# Nanobody design against a Verrucomicrobiota carrier domain-containing protein

Target, a carrier domain-containing protein from a Verrucomicrobiota bacterium: MPTELTDEQIKKVNHEFRRCREGTAEAIINLRRTGDTALIPEILRGIVWRYVRPEAREQVEKASLETPLSALGMDSLMMLEVVLDVQDALDVTVEDAELRRVKTFNDVSELLMQRFTEIHQAA

Starting nanobody, numbered sequentially along the chain: QVQLVESGGGLVQAGGSLRLSCAASGSVSSINTMGWYRQAPGKQRELVAVIYGEHLILYADSVEGRSTISSDNAKNTVYLQLSSLKPEDTAVYYCNARIIIDKRTGRRYAYWGQGTQVTVSS

The two are predicted to dock like this:
């Protein structure tokens, strides 16, 4: 089971992820409460939305999981910033070798879902 | 219970160099990342350079070729050497570290230093 959340923890998530797409902080809170990894693609999309240029935000909202991250105007540094925020949101660690292999939205989503399960739901 | 202490900022002429240091102290168990951000007046804070894990080093395009990030893991210290400084490098530079505080849960905290001013005069 994910960790029980206090009011202070909820306020911290809302503050830390306030610049992301609307609904992102709520999805993070729901993930921490329920462990429902199906929320992870939505969380990732909301964080990517923050780091792309404003002109690309509608494209991010509509992008398929097969969309190359480079097609959204993301470079390696933006991707690292996304990964850093995602690690904070999900309380997971992604190995540097894994980061080098991801190229699409789906690549990142599947990696994060797998890592979350391994770290928080291993039996 | 982790503190980041920055040093090395100051006033420097364009074309000059500075070395910034950031030492992590306290209950440091496992460092996931250490790096530098900066914030110029009227701008958002931006990532400058980071060491991720043991091997991945990334730089912002604006400082690539003019900066070097390095670490001394025995001292939990990261360094940023800036050279060929330009007036647009003027900013408050912040150290940031993400530290794993509970290996069982993967719990981590991000810590920020107070910032050190770098001013580059033309």
């Amino acid at each position: 089971m994910p960790t029980e959340l206090t009011d202070e923890q909820i306020k911290k998530v809302n503050h830390e992820f306030r610049r992301c797409r609307e609904g992102t902080a709520e999805a993070i809170i729901n993930l921490r409460r329920t462990g429902d990894t199906a929320l992870i693609p939505e969380i990732l999309r909301g964080i990517v939305w923050r780091y792309v240029r404003p002109e690309a935000r509608e494209q991010v909202e509509k992008a398929s999981l097969e969309t190359p991250l480079s097609a959204l105007g993301m470079d390696s540094l933006m991707m690292l910033e996304v990964v850093l925020d995602v690690q904070d949101a999900l309380d997971v660690t992604v190995e540097d070798a894994e980061l080098r292999r991801v190229k699409t939205f789906n690549d990142v989503s599947e990696l994060l879902m797998q890592r979350f399960t391994e770290i928080h739901q291993a039996a | 219970q982790v503190q980041l202490v920055e040093s090395g900022g100051g006033l420097v002429q364009a074309g000059g160099s500075l070395r910034l240091s950031c030492a992590a102290s306290g209950s440091v168990s496992s460092i996931n990342t250490m790096g530098w951000y900066r914030q110029a007046p009227g701008k958002q804070r931006e990532l400058v350079a980071v060491i991720y894990g043991e091997h991945l080093i990334l730089y912002a395009d604006s400082v690539e070729g003019r900066s070097t990030i390095s670490s001394d893991n025995a001292k939990n210290t990261v360094y940023l050497q800036l050279s060929s400084l330009k007036p647009e490098d003027t900013a408050v530079y912040y150290c940031n570290a993400r530290i794993i505080i509970d290996k069982r849960t993967g719990r981590r905290y991000a810590y920020w230093g107070q910032g050190t001013q770098v001013t580059v005069s033309s």

All structures and binding effects here were computed, and none was measured experimentally.

Mutant 1 was L56N/R98G. The nanobody's L56, in CDR2, rested against the target's D96, while R98, in CDR3, lay on target L84 and formed a salt bridge with D88. The mutant was predicted to bind much worse than the starting baseline and could not be placed reliably. Glycine can supply neither charge nor bulk, but L56N may share the blame.

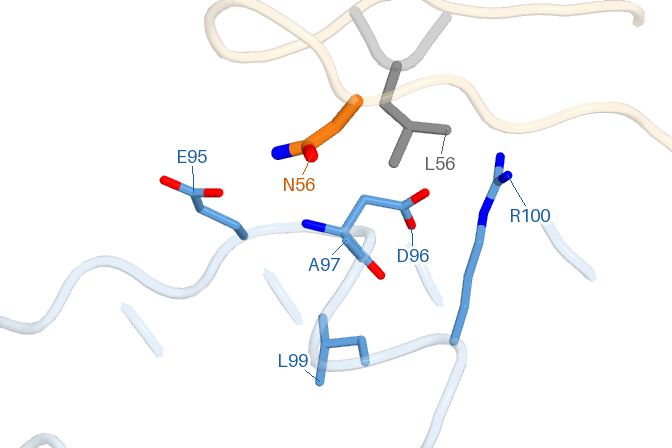
L56N near target D96 and L99, with the old side chain gray, the new one orange and target residues blue. Each close-up shows one of several predicted models, with close polar atoms joined by dashes; the text counts only contacts that most of the models share.

Mutant 2, G53S/H55Y, altered CDR2, where G53 had no stable contact and H55 grazed the target's D96. It was predicted to bind worse. Its binding mode was uncertain, leaving the cause unclear.

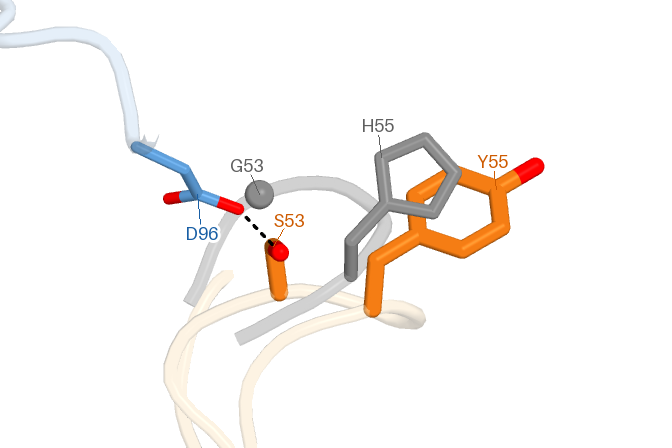
H55Y and G53S beside target D96.

Mutant 3 was Y52I/R108I. In CDR2, Y52 lay against target L80, L84, Q87, D96 and L99, and hydrogen-bonded to Q87 and the V94 backbone. In CDR3, R108 touched target Q87 and hydrogen-bonded to the V92 backbone. The pair was predicted to be very harmful, and no dependable complex emerged. Isoleucine side chains cannot make these hydrogen bonds, which probably contributed.

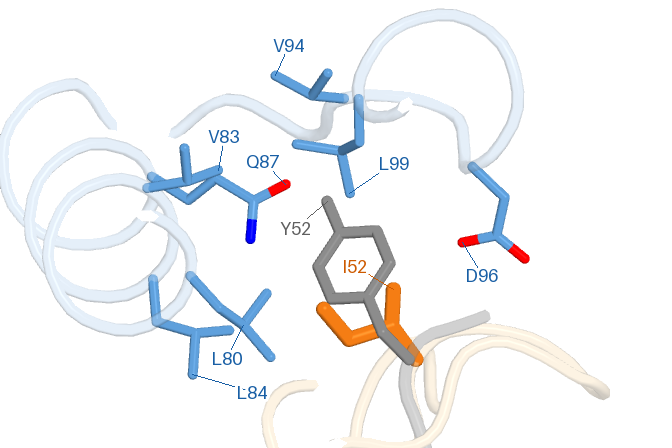
Y52I among target L80, L84, Q87 and V94.

Mutant 4, G53N/A110K, changed a CDR2 and a CDR3 residue that both lacked stable contacts. It was predicted to bind better and became the baseline. N53 hydrogen-bonded to the target's D96, as did the neighboring H55, and K110 formed a salt bridge with target D88. Both new side chains plausibly suited this acidic surface, though their contributions were not separated.

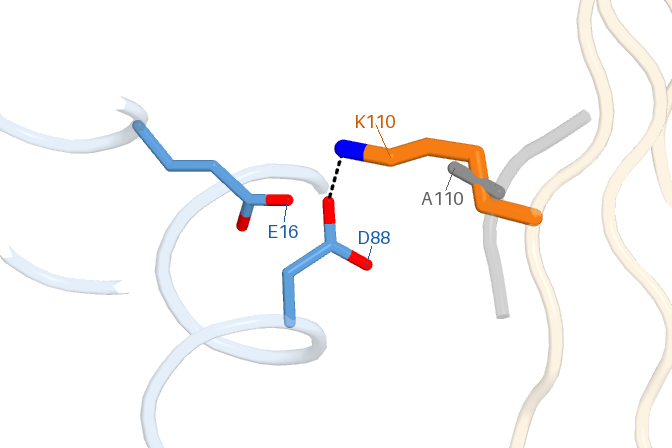
A110K with target E16 and D88.

Mutant 5 was Y52I/G106A. Y52 still lay on target L80 and L84 with its hydrogen bonds intact, and G106, in CDR3, skimmed target D91, V92 and I119. Predicted binding was much worse, with no trustworthy placement. A second setback involving Y52I cast suspicion on the loss of tyrosine.

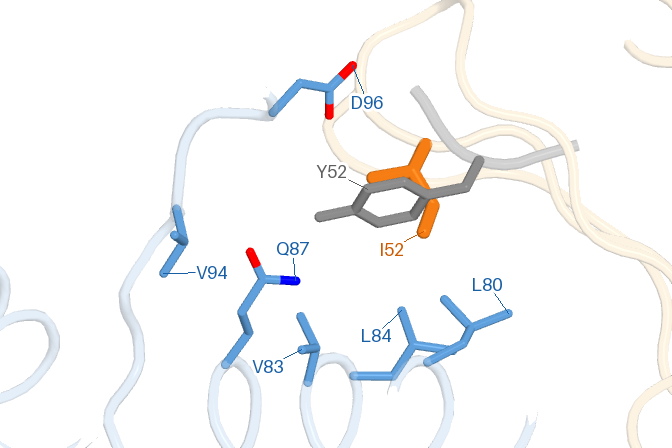
Y52I with target L80, L84, Q87 and V94.

Mutant 6 was N53H/I100L. N53 had hydrogen-bonded to the target's D96, and I100, in CDR3, had leaned on target T93. The changes were predicted to be harmless but no real gain, so the baseline stayed. H53 bonded to the target's V94 backbone instead, and L100 kept the T93 contact, suggesting roughly even exchanges.

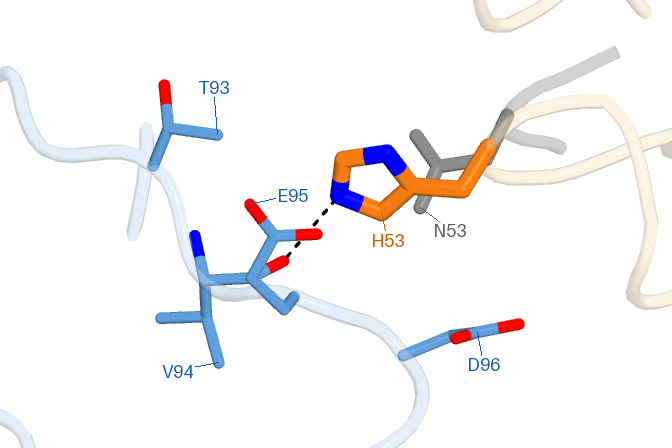
N53H near target V94 and D96.

Mutant 7, Y52F/L58S/R98V, replaced the hydrogen-bonding Y52, the CDR2 leucine that touched target L80, and the arginine paired with target D88. It was predicted to bind worse, and in a different orientation. F52 moved to target S76 and L77, V98 lay on L80 and L84, and S58 had no lasting contact. The lost polar bonds may have helped hold the original orientation.

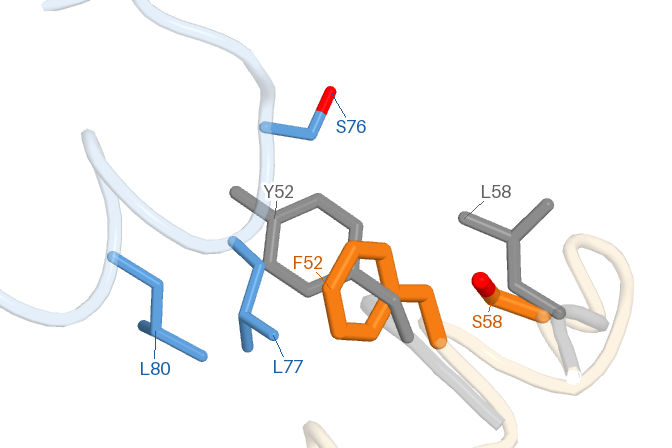
Y52F and L58S near target S76, L77 and L80, with the old binder overlaid on the new pose.

Mutant 8 was T33S/N53S. T33, in CDR1, had no regular partner, while N53 bonded to the target's D96. The pair was predicted to be helpful and was carried forward. S33 brushed target L84 and S53 rested against D96. Elsewhere, the nanobody's N32 regained a hydrogen bond to target Q87, and V50 and Y52 recovered contacts with L80 and D96, respectively. Smaller side chains perhaps allowed closer seating, so S53 was not necessarily the problem in mutant 2.

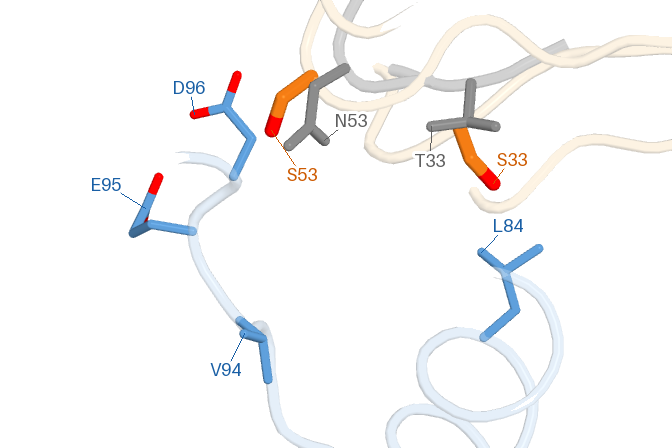
N53S and T33S with target L84 and D96.

Mutant 9 was S53N/K110E. S53 had touched the target's D96, and K110 had paired with target D88. This mutant was predicted to bind much worse, and its position was unresolved. Since an earlier baseline had accommodated N53, the likelier cause was glutamate facing the target's acidic D88 and E16.

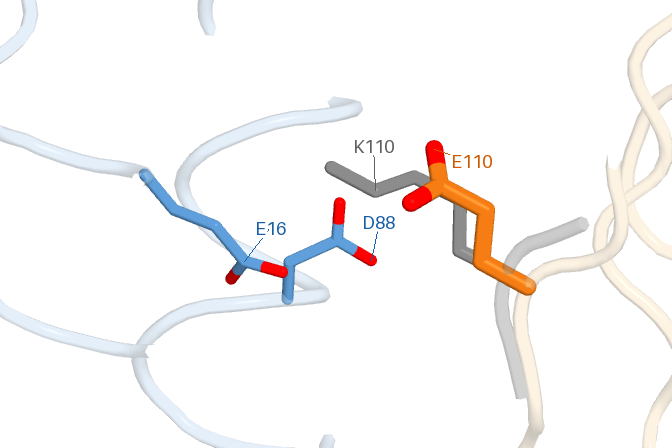
K110E beside target E16 and D88.

Mutant 10, R104E, reversed the charge of a CDR3 residue with no consistent target contact. It was predicted to bind better and became the baseline. E104 only grazed target I119. R98 gained a salt bridge to target D85, while Y52 and S53 lost contact with D96. The contacts did not clearly explain the gain.

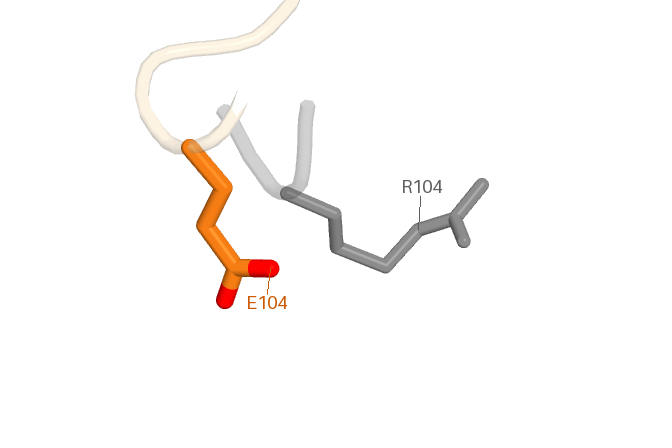
R104E, with the old binder overlaid on the new pose and no target residue close enough to draw.

Mutant 11, I100A, shortened a side chain that now only brushed the target's T93. The mutation was predicted to be harmful. A100 had no stable contact, and despite some new contacts nearby, the bonds from N32, R98 and R108 to target Q87, D85 and the V92 backbone, respectively, disappeared. Because leucine had seemed acceptable here, bulk at this position may support the loop.

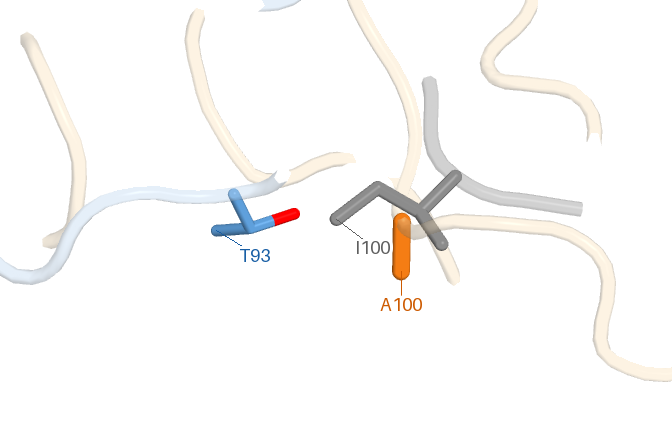
I100A next to target T93.

Mutant 12 was G106Y/R108P. G106 lightly touched target D91 and I119, while R108 lay along target Q87 and V92 and hydrogen-bonded to T93 and the V92 backbone. The prediction was for much worse binding, with no credible arrangement. Proline cannot donate those bonds and restricts the backbone, and tyrosine may have crowded the site.

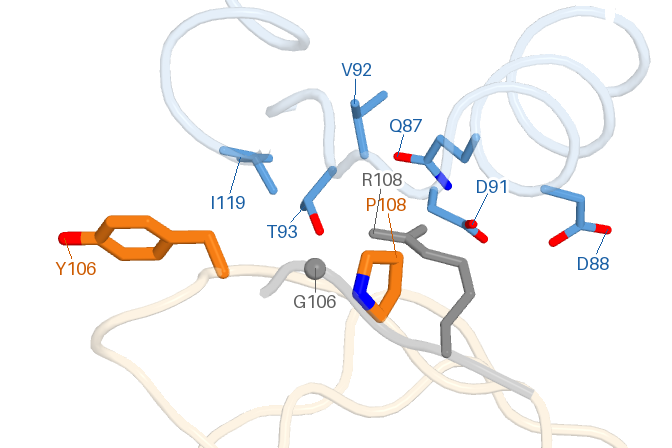
R108P and G106Y near target Q87, D91, V92 and T93.

Mutant 13 was I31V/H55R/G106S. I31, in CDR1, had no stable contact, H55 skimmed the target's D96, and G106 skimmed D91 and I119. Together the mutations were predicted to be helpful, and all three entered the baseline. R55 formed a salt bridge with target D96, while S106 nestled against V92 and I119 and hydrogen-bonded to T93. V31 remained uninvolved. The new polar bonds were a plausible explanation, though no mutation was tested alone.

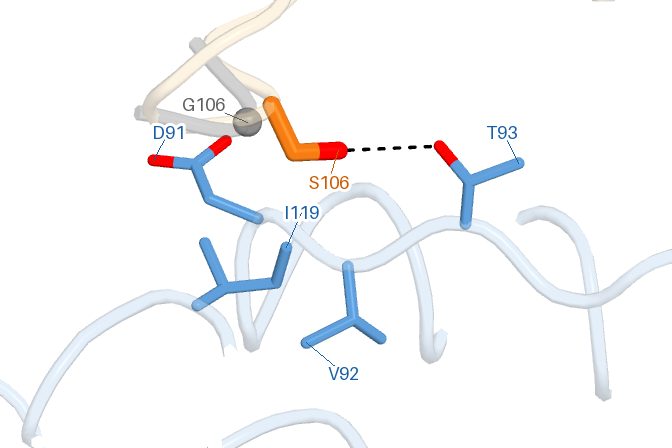
G106S with target V92, T93 and I119.

Mutant 14, R107H, replaced the CDR3 arginine that formed a salt bridge with the target's D91. It was predicted to bind much worse. H107 managed a hydrogen bond to D91, but S106 lost target V92 and T93, and new bonds from R108 did not compensate. Shorter and mostly uncharged, histidine was apparently a poor substitute for arginine here.

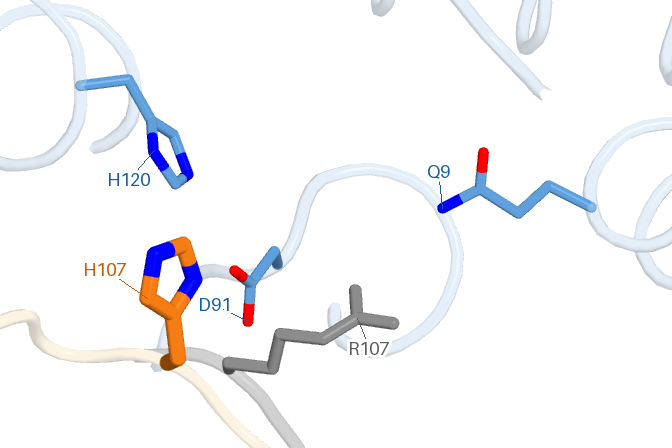
R107H beside target D91 and H120.

Mutant 15 was R55Y/Y109E/K110A. R55 paired with the target's D96, Y109 in CDR3 grazed target K12, and K110 bridged to both E16 and D88. The combination was predicted to be very harmful and gave no reliable complex. Removing two positive charges and adding a negative one probably worked against this acidic face.

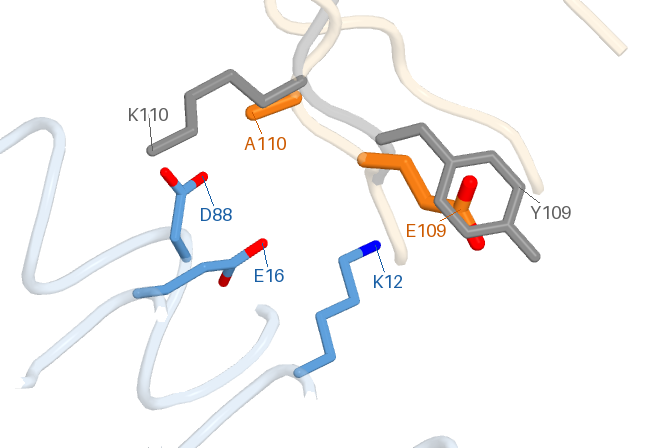
K110A and Y109E with target K12, E16 and D88.

Mutant 16 was Y52H/Y59A/T105L. Y52 held its broad contacts around target L80, L84 and Q87. Y59, in CDR2, just reached target L77, and T105, in CDR3, brushed D91, I119 and H120. Binding was predicted to be much worse, and the placement was doubtful. Histidine may have been too short to reproduce tyrosine's bonds, although the other mutations could have contributed.

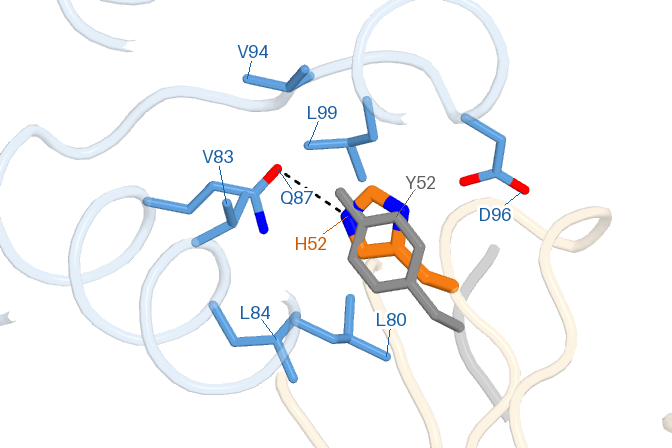
Y52H among target L80, L84, Q87 and V94.

Mutant 17, Y52F/R107F, changed the tyrosine bonded to target Q87 and V94 and the arginine paired with target D91. It was predicted to bind much worse, with no convincing binding mode. The loss of both a hydroxyl and a positive charge was the likely reason, in line with earlier mutants at these positions.

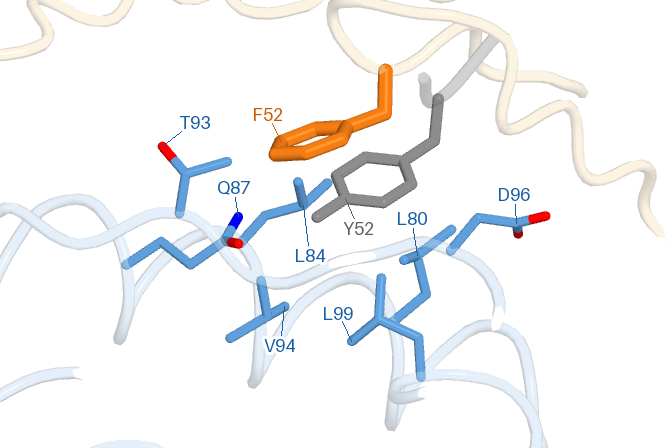
Y52F with target L80, L84, Q87 and V94.

The best design was mutant 13, carrying I31V/T33S/G53S/H55R/R104E/G106S/A110K relative to the start. It was predicted to bind much better than the starting nanobody, with a confidently modelled interface.

Final sequence: QVQLVESGGGLVQAGGSLRLSCAASGSVSSVNSMGWYRQAPGKQRELVAVIYSERLILYADSVEGRSTISSDNAKNTVYLQLSSLKPEDTAVYYCNARIIIDKETSRRYKYWGQGTQVTVSS

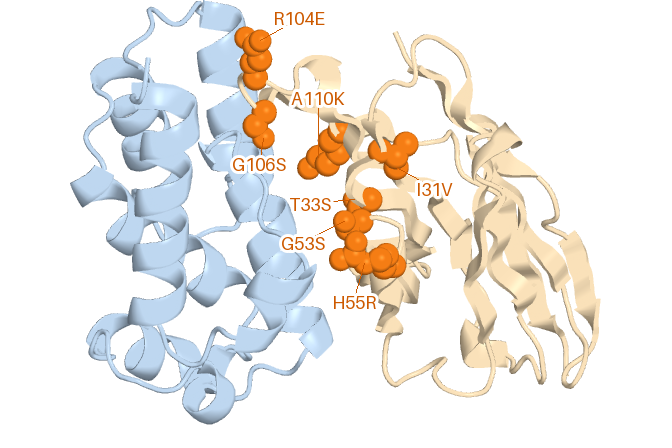
The final complex, with the target pale blue, the binder pale orange and side chains that differ from the start as orange spheres.

The predictions favored a binder that covered the target's hydrophobic L77, L80 and L84 and met the surrounding acids with positive charges. The nanobody's L47, L58 and Y52 provided the cover, with Y52 also hydrogen-bonding to target Q87 and the V94 backbone. Every mutant lacking that tyrosine fared worse, although each carried other mutations.

Around this patch, the favored charges were R55 for target D96, R98 for D85 and D88, K110 for E16 and D88, and R107 for D91, the only one tested alone. The nanobody's R108 and S106 supplied hydrogen bonds along target V92 and T93, and N32 supplied one to Q87. Serines at binder positions 33 and 53, a bulky aliphatic residue at 100 and glutamate at 104 also suited the models. The changes to avoid, on these predictions, were replacing Y52 or R108, shrinking I100 to alanine, and removing or reversing the positive charges that paired with the target's acids.